# A nanobody against a Sen15 domain protein

The target is a tRNA-splicing endonuclease subunit Sen15 domain-containing protein from Calliphoridae.

Target sequence: MKFLTVIDDFKKLGCNQQAQCAVACRIYLDLILDKKYSSVDKCYDNSLQLLFFKAENIEKKKFIILPSLIVQELDLDIVNKLKRKELNDGSFLLALCDTSSNILYYRLFED

Starting nanobody, numbered sequentially: DVQLQASGGGSVQAGGSLRLSCVASQNISRFDIIGWYRQVPGSQRERVALIIGGDTFYAGSVEGRFTISRDNAKNSIYLQMNNLKPEDSAVYYCRAFSRGNYWGQGTQVTVSS

Here is the predicted structure of the unmutated complex.
């Protein structure tokens, strides 16, 4: 799976922000190759200017996954806005990529 | 419906220390993200330190000098600030995030040369 092909997919969805595309690509590859999700759909919300993923794991559980770079300001207002737009699409995961390319996953909005 | 009360600010000489406290009106274990932000007049509010899922994250400018912690029994969030510099002068705000997005009222920190 090639990094440039995934970046091109994000650009075709409407994302013009190179840093966001790069972070999302790194996390996409982790979801497919390391975490072995059975499907990961690439999504872009133009009004929020936000790349995110709709994914299913091998147990058929659905996830909304938000990629983010930890050194940048985490925009929690945008997270809330996406949550309201994706009302019934499963659990929310925040995927944080640090400066050493380590990725940490945090479940949000759990009771 | 969640209220956050920040305190502990003040004036200190460069190299000094301060400890900020933030008391929540509800159990802080229910929040997904808690932390501290700061703002200098004319600038956007910037992240200082966060706790997410038991992990801590710091802005690069404060890493190694500041420590975020919490005490669930006291519903309190703390920021220990050591080796303070004039550029740390700002209004510091605590934040709690889950389904709602809650801010404290801020506490002023002033570091003189």
């Amino acid at each position: 799976m090639k990094f440039l092909t995934v970046i091109d997919d994000f650009k075709k969805l409407g994302c013009n922000q190179q840093a966001q595309c790069a972070v999302a690509c790194r996390i996409y590859l982790d979801l497919i190759l390391d975490k072995k999700y059975s499907s990961v759909d690439k999504c872009y919300d133009n009004s929020l200017q936000l790349l995110f993923f709709k994914a299913e794991n091998i147990e058929k559980k659905k996830f909304i996954i938000l990629p983010s770079l930890i050194v940048q300001e985490l925009d929690l207002d945008i997270v809330n806005k996406l949550k309201r737009k994706e009302l019934n699409d499963g659990s929310f995961l925040l995927a944080l990529c640090d400066t050493s390319s380590n990725i940490l996953y945090y479940r949000l909005f759990e009771d | 419906d969640v209220q956050l009360q920040a305190s502990g600010g003040g004036s200190v000489q460069a190299g000094g220390s301060l400890r900020l406290s933030c008391v929540a009106s509800q159990n802080i274990s229910r929040f997904d993200i808690i932390g501290w932000y700061r703002q200098v007049p004319g600038s956007q509010r910037e992240r200082v330190a966060l706790i997410i899922g038991g992990d801590t994250f710091y802005a690069g400018s404060v890493e190694g000098r500041f420590t975020i912690s919490r005490d669930n029994a006291k519903n309190s969030i703390y920021l220990q600030m050591n080796n303070l510099k004039p550029e740390d002068s700002a209004v510091y705000y605590c934040r709690a995030f889950s389904r709602g997005n809650y801010w404290g009222q801020g506490t002023q920190v002033t570091v003189s040369s």

Every structure and binding effect described here is a computed prediction, with no measurement behind it.

## CDR1 and CDR3 at the target's Phe109 loop

D32W is predicted to be severely damaging. In CDR1 of the starting design, Asp32 lies against target Leu108 and hydrogen-bonds to the backbone of Phe109. Tryptophan replaces a compact hydrogen-bond acceptor with a bulky ring, which may explain why the mutant cannot be placed reliably on the target.

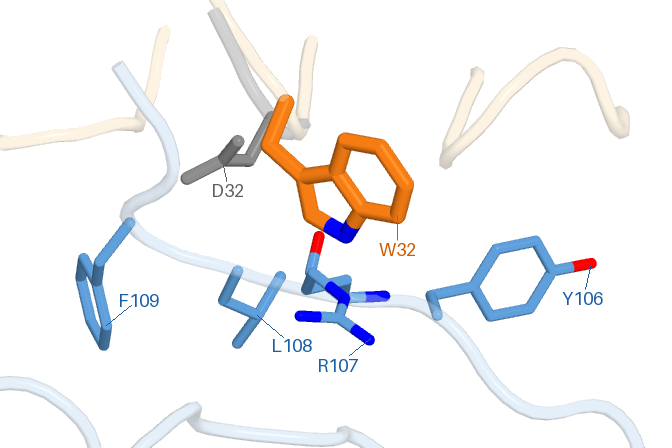
D32W overlaid on the earlier pose near target Leu108 and Phe109, with the old side chain gray, the new one orange and target residues blue. Dashes in these pictures mark polar contacts in a single prediction; only those that persist from model to model count as bonds in the text.

For R99F, the predicted effect is positive. Arg99 in CDR3 forms a salt bridge with target Asp111 and a hydrogen bond to the Phe109 backbone, but also sits near the like charge of Lys83. Phenylalanine exchanges all this for nonpolar contact with Phe109. The contacts do not settle why the exchange pays in this setting, but the mutant becomes the incumbent, the design to beat.

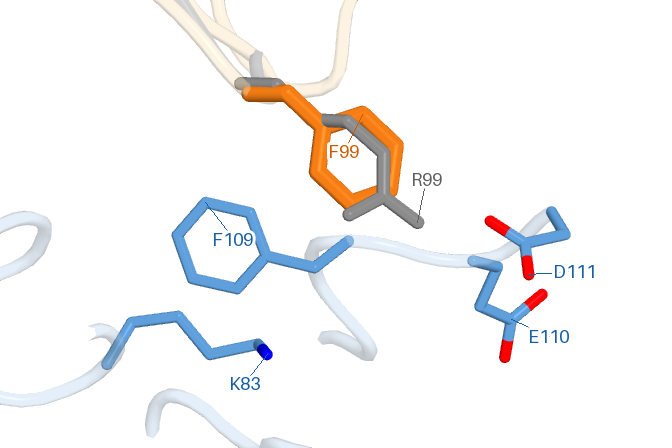
R99F with target Lys83, Phe109 and Asp111.

D32E is a much poorer predicted binder, with no dependable pose. Glutamate keeps the charge and adds just one methylene, so the bond to the target's Phe109 backbone probably requires the right reach as well.

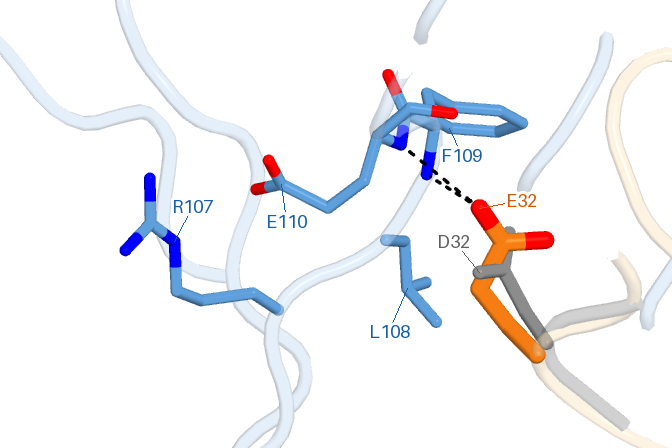
D32E beside target Leu108 and Phe109.

D32L is predicted to destabilize the complex greatly, again leaving the pose uncertain. Leucine resembles aspartate in shape and might suit target Leu108, but its side chain cannot hydrogen-bond. Shape alone appears insufficient, and Asp32 stays.

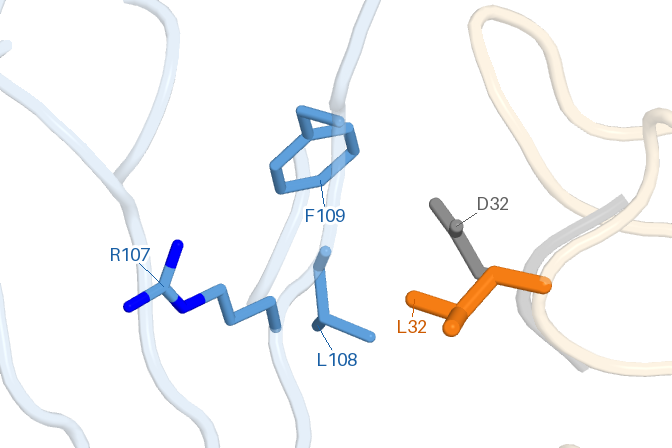
D32L superimposed on the earlier pose by target Leu108 and Phe109.

## CDR2 and CDR3 along the target's strand and helix

G53R + F97L + N101T is predicted to be advantageous. In CDR2, Gly53 only grazes target Tyr106, whereas arginine lies against the ring and hydrogen-bonds to the Arg107 backbone. In CDR3, Phe97 touches target Leu76, Val79, Asn80 and Phe109, while the smaller leucine keeps only Phe109. Thr101 preserves the asparagine's hydrogen bond to target Asp77 and adds packing with Leu76 and Asn80. The new contacts may outweigh the losses, although no single change can be credited. All three carry forward.

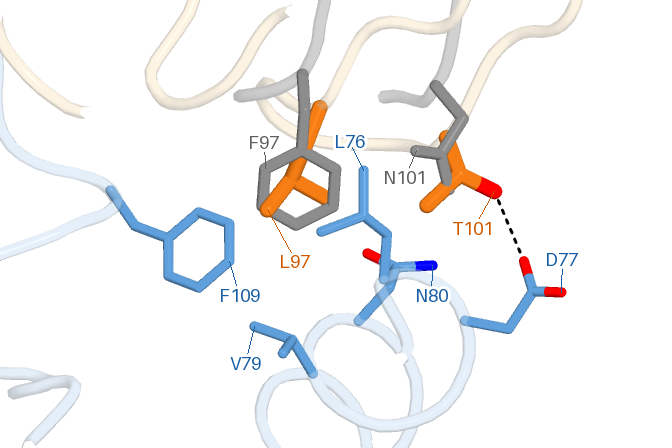
F97L and N101T with target Leu76, Asp77, Val79, Asn80 and Phe109.

F57W + R95L is a poorer predicted binder. In CDR2, tryptophan retains the contacts of Phe57 with target Ile70, Leu104 and Tyr106, reaches Leu96 and Asp98, and hydrogen-bonds to Tyr106. In CDR3, Leu95 still touches target Leu76 but loses the arginine's salt bridge to Asp77. Binder Thr101 also gives up its packing and its Asp77 bond, bonding to Asn80 instead, while framework Tyr37 bonds to the target's Leu74 backbone. Leaving Asp77 without these partners plausibly costs more than the larger ring gains.

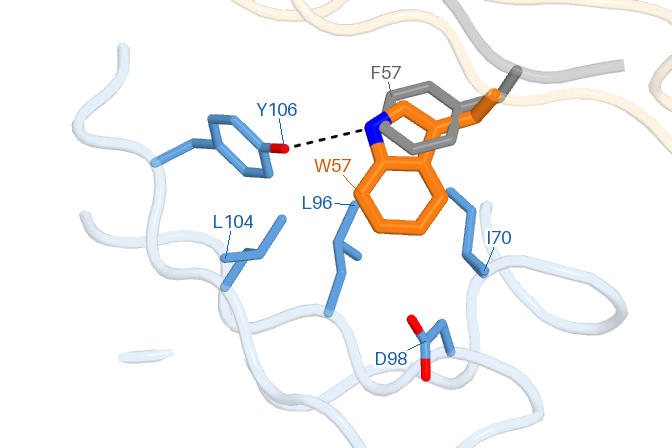
F57W among target Ile70, Leu96, Asp98, Leu104 and Tyr106.

F99R, which restores the original residue, is predicted to stabilize the complex and gives the new incumbent. By now Phe99 merely brushes target Asn80 and Arg84, and arginine similarly brushes Asn80 and Lys83. Such faint contacts do not explain the gain. The preference at this position seems to depend on its surroundings, so an earlier change can be worth retesting.

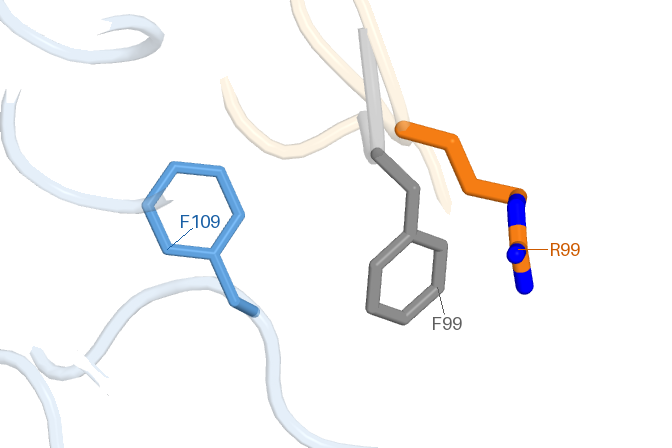
F99R near target Phe109.

## CDR1 and its neighbors around target Leu76 and Leu108

The predicted effect of I33A is negative. Both side chains touch target Leu76 from CDR1, but alanine offers less nonpolar surface and probably fills the space less well. Elsewhere, binder Leu97 gains contact with Leu76 and Phe57 loses target Leu104.

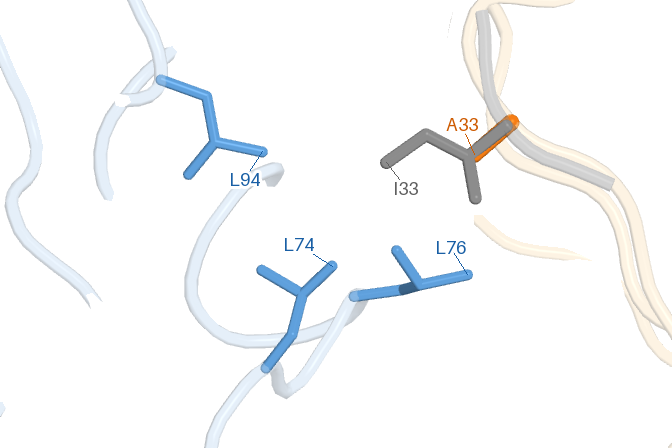
I33A with target Leu74, Leu76 and Leu94.

D32I + R53G + T101N is predicted to be highly damaging and yields no trustworthy pose. Isoleucine cannot supply the Asp32 bond to the target's Phe109 backbone. The two reversions remove Arg53, now resting on target Tyr106 and Leu108, and Thr101, which packs with Leu76 and Asn80. The earlier results at position 32 make D32I a likely contributor.

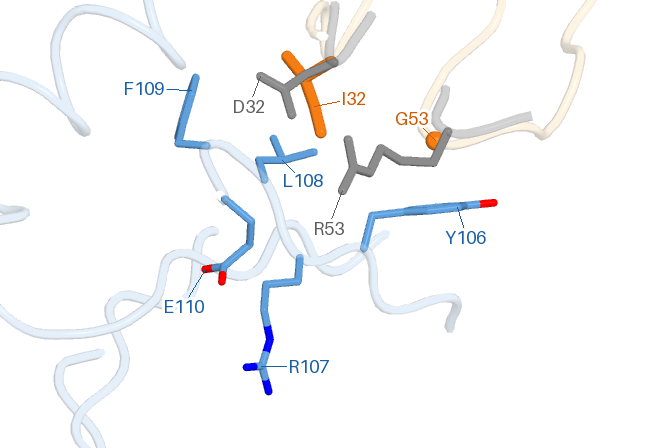
D32I and R53G laid onto the earlier pose along target Tyr106 to Glu110.

L97I has a strongly negative predicted effect. In the incumbent, Leu97 nestles against target Val79, Asn80 and Phe109; its isomer gives no convincing complex. Leucine and phenylalanine, both accommodated here, branch farther from the backbone than isoleucine, so branching at the beta carbon may be the difficulty.

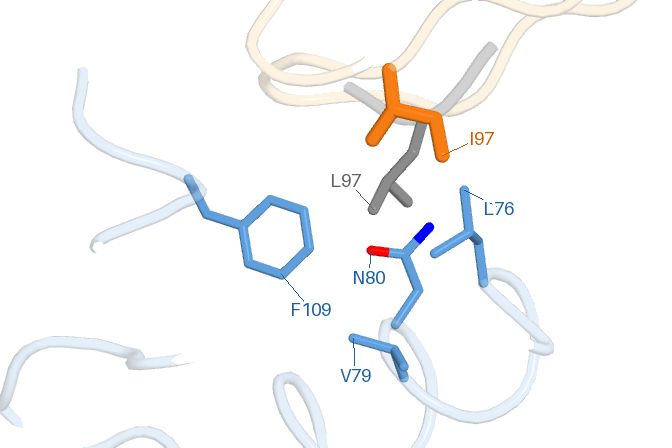
L97I with target Leu76, Val79, Asn80 and Phe109.

The opposite swap, I33L, also makes a far poorer predicted binder. Leucine keeps target Leu76 and adds Leu108, and binder Leu97 picks up Leu76. However, binder Asp32 loses its packing with Phe109, and Arg53 loses Leu108. Together with the alanine result, this suggests that isoleucine's particular shape helps seat its neighbors. Ile33 is retained.

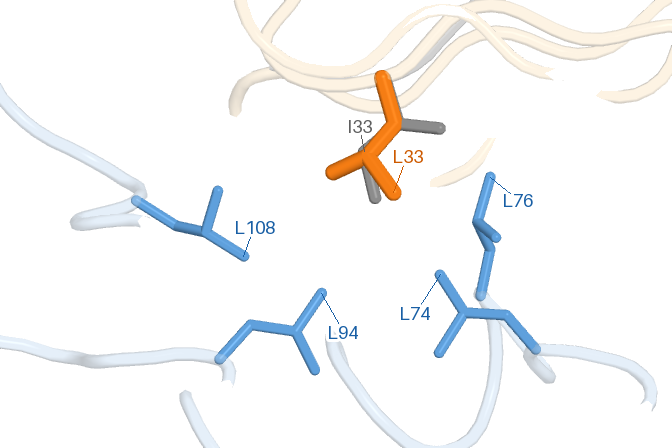
I33L among target Leu74, Leu76, Leu94 and Leu108.

## CDR2 and nearby loops around target Tyr106

R53E + G54E is predicted to destabilize the complex severely, and its pose is unresolved. Arg53 had covered target Tyr106 and Leu108, while Gly54 had no lasting contact. Two new carboxylates beside binder Asp55 may concentrate too much negative charge, though their effects cannot be separated.

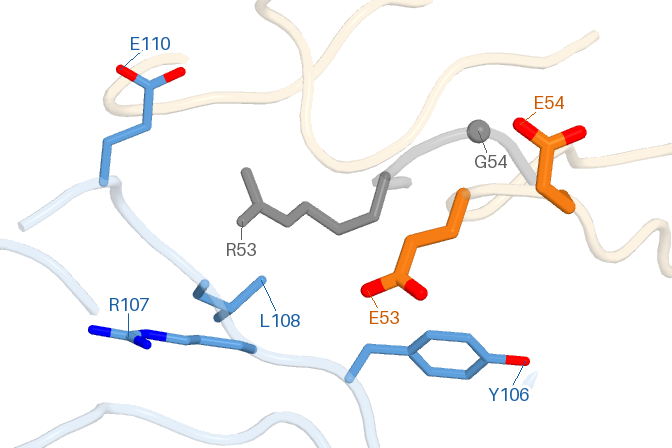
R53E and G54E near target Tyr106, Arg107, Leu108 and Glu110.

For I52W, the predicted effect is sharply negative. Ile52 presents a compact nonpolar surface to target Tyr106. The much larger indole probably does not fit, and no reliable binding arrangement emerges.

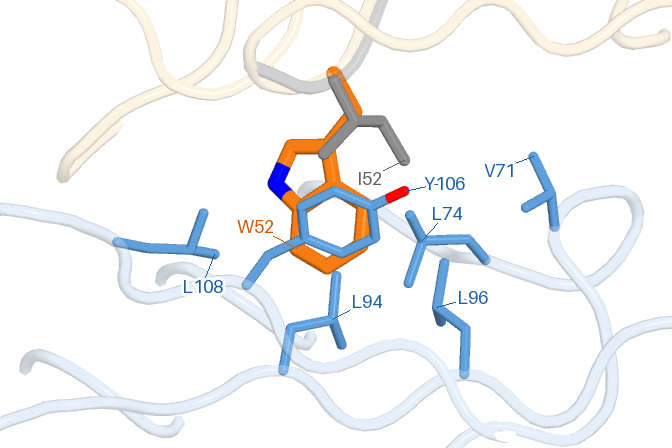
I52W overlaid on the earlier pose with target Leu74, Leu94, Leu96, Tyr106 and Leu108.

D32I + R53G is a much poorer predicted binder, also without a credible pose. It gives up the Asp32 hydrogen bond and the Arg53 packing while keeping Thr101. The earlier triple mutant therefore did not need T101N to fare so badly.

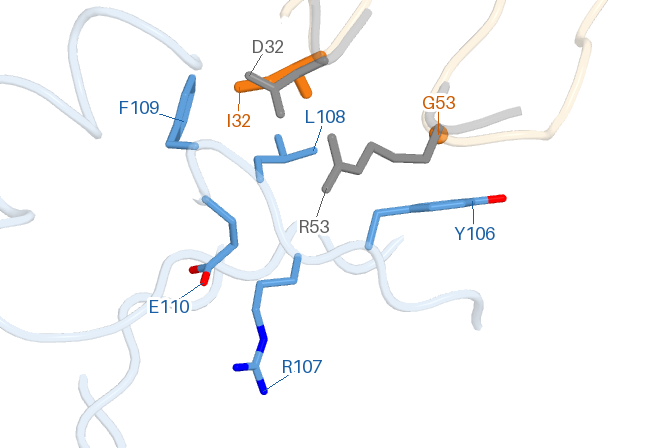
D32I and R53G superimposed on the earlier pose beside target Tyr106, Leu108 and Phe109.

D32W + R53V is predicted to be very damaging. Valine offers target Tyr106 and Leu108 a shorter side chain than arginine, and the mutant finds no well-defined pose. Because D32W alone behaved this way in the starting design, the result says little about valine.

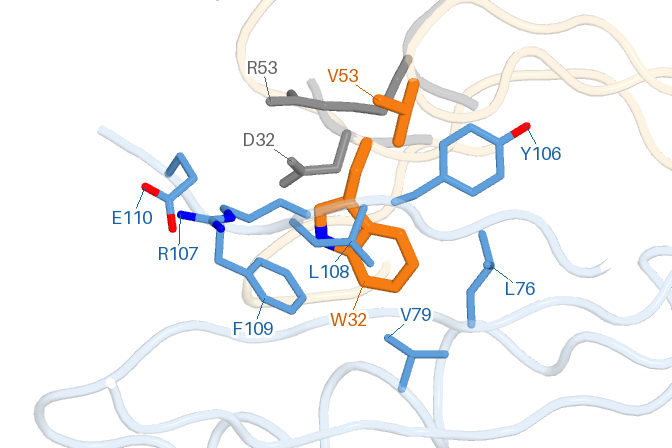
D32W and R53V laid onto the earlier pose near target Tyr106, Leu108 and Phe109.

I28T + G54D is a better predicted binder and takes over as incumbent. Neither position 28 in CDR1 nor position 54 in CDR2 holds a steady contact with the target, before or after, and binder Arg53 loses its contact with Leu108. The contacts thus leave the gain unexplained. The more polar residues might suit exposed sites or alter loop shape.

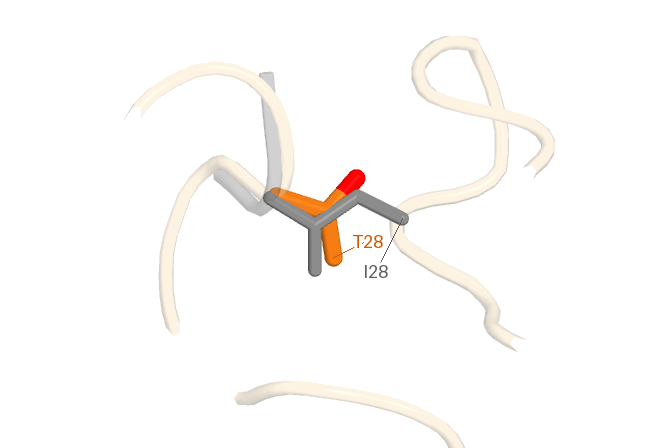
I28T, with no target residue close enough to be drawn.

I34V + R53E + S98A has a large negative predicted effect. Position 34 in CDR1 stays clear of the target. In CDR3, Ser98 skims target Lys83 and Phe109, and alanine skims only Phe109, while binder Arg99 loses the hydrogen bond its backbone now makes to Lys83. Glu53 keeps Tyr106 and even bonds to the target's Arg107 backbone. Both mutants carrying R53E fare badly, hinting that acid is unwelcome here, but neither isolates it.

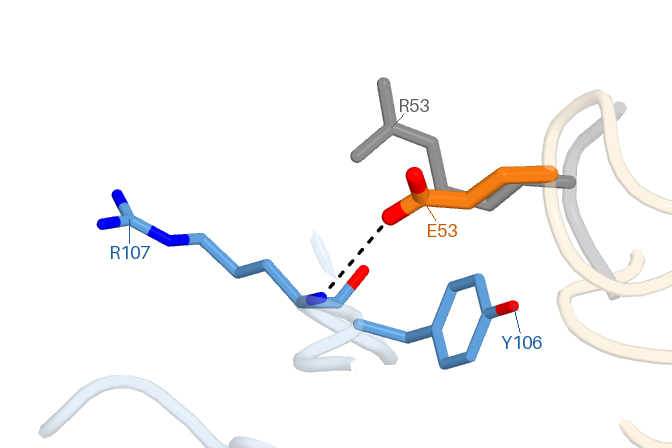
R53E with target Tyr106 and Arg107.

D55S is predicted to destabilize the complex. Like aspartate, serine touches target Tyr106 and hydrogen-bonds to it, and binder Arg47 and Arg53 gain contacts with target Leu74 and Leu108, respectively. A charged carboxylate may simply be a better partner for the tyrosine than a neutral hydroxyl. Asp55 remains.

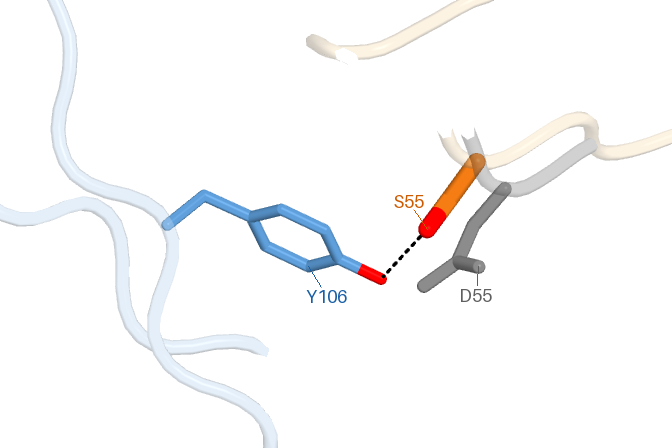
D55S beside target Tyr106.

## The whole interface

The best design differs from the start by I28T + G53R + G54D + F97L + N101T. It is a far better predicted binder, and its interface is modelled with confidence.

Final sequence: DVQLQASGGGSVQAGGSLRLSCVASQNTSRFDIIGWYRQVPGSQRERVALIIRDDTFYAGSVEGRFTISRDNAKNSIYLQMNNLKPEDSAVYYCRALSRGTYWGQGTQVTVSS

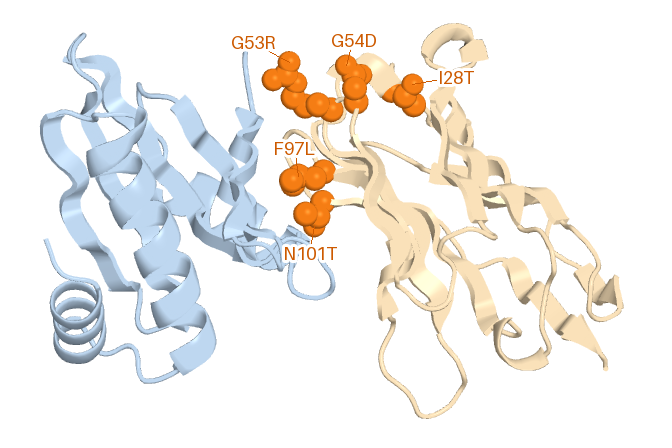
The final complex, with the target pale blue, the binder pale orange and side chains that differ from the start as orange spheres.

At the target's Leu108 and Phe109, the predictions favor a short hydrogen-bond acceptor, binder Asp32. Longer, bulkier and nonpolar replacements all lose the pose.

Around target Tyr106, they favor compact Ile52, long Arg53 and a carboxylate at binder position 55, with Phe57 covering target Ile70 and Leu104. Tryptophan at 52 is best avoided, as, less certainly, is glutamate at 53.

Along the helix, they favor precisely shaped nonpolar residues: binder Ile33 against target Leu76, and Leu97 against Val79, Asn80 and Phe109. Even swapping leucine and isoleucine is predicted to be costly. Target Asp77 appears to want polar partners, supplied by binder Arg95 and Thr101, so extra packing elsewhere is a doubtful trade for them. At the edge, the favored residue at binder position 99 depends on context, with arginine preferred in this design.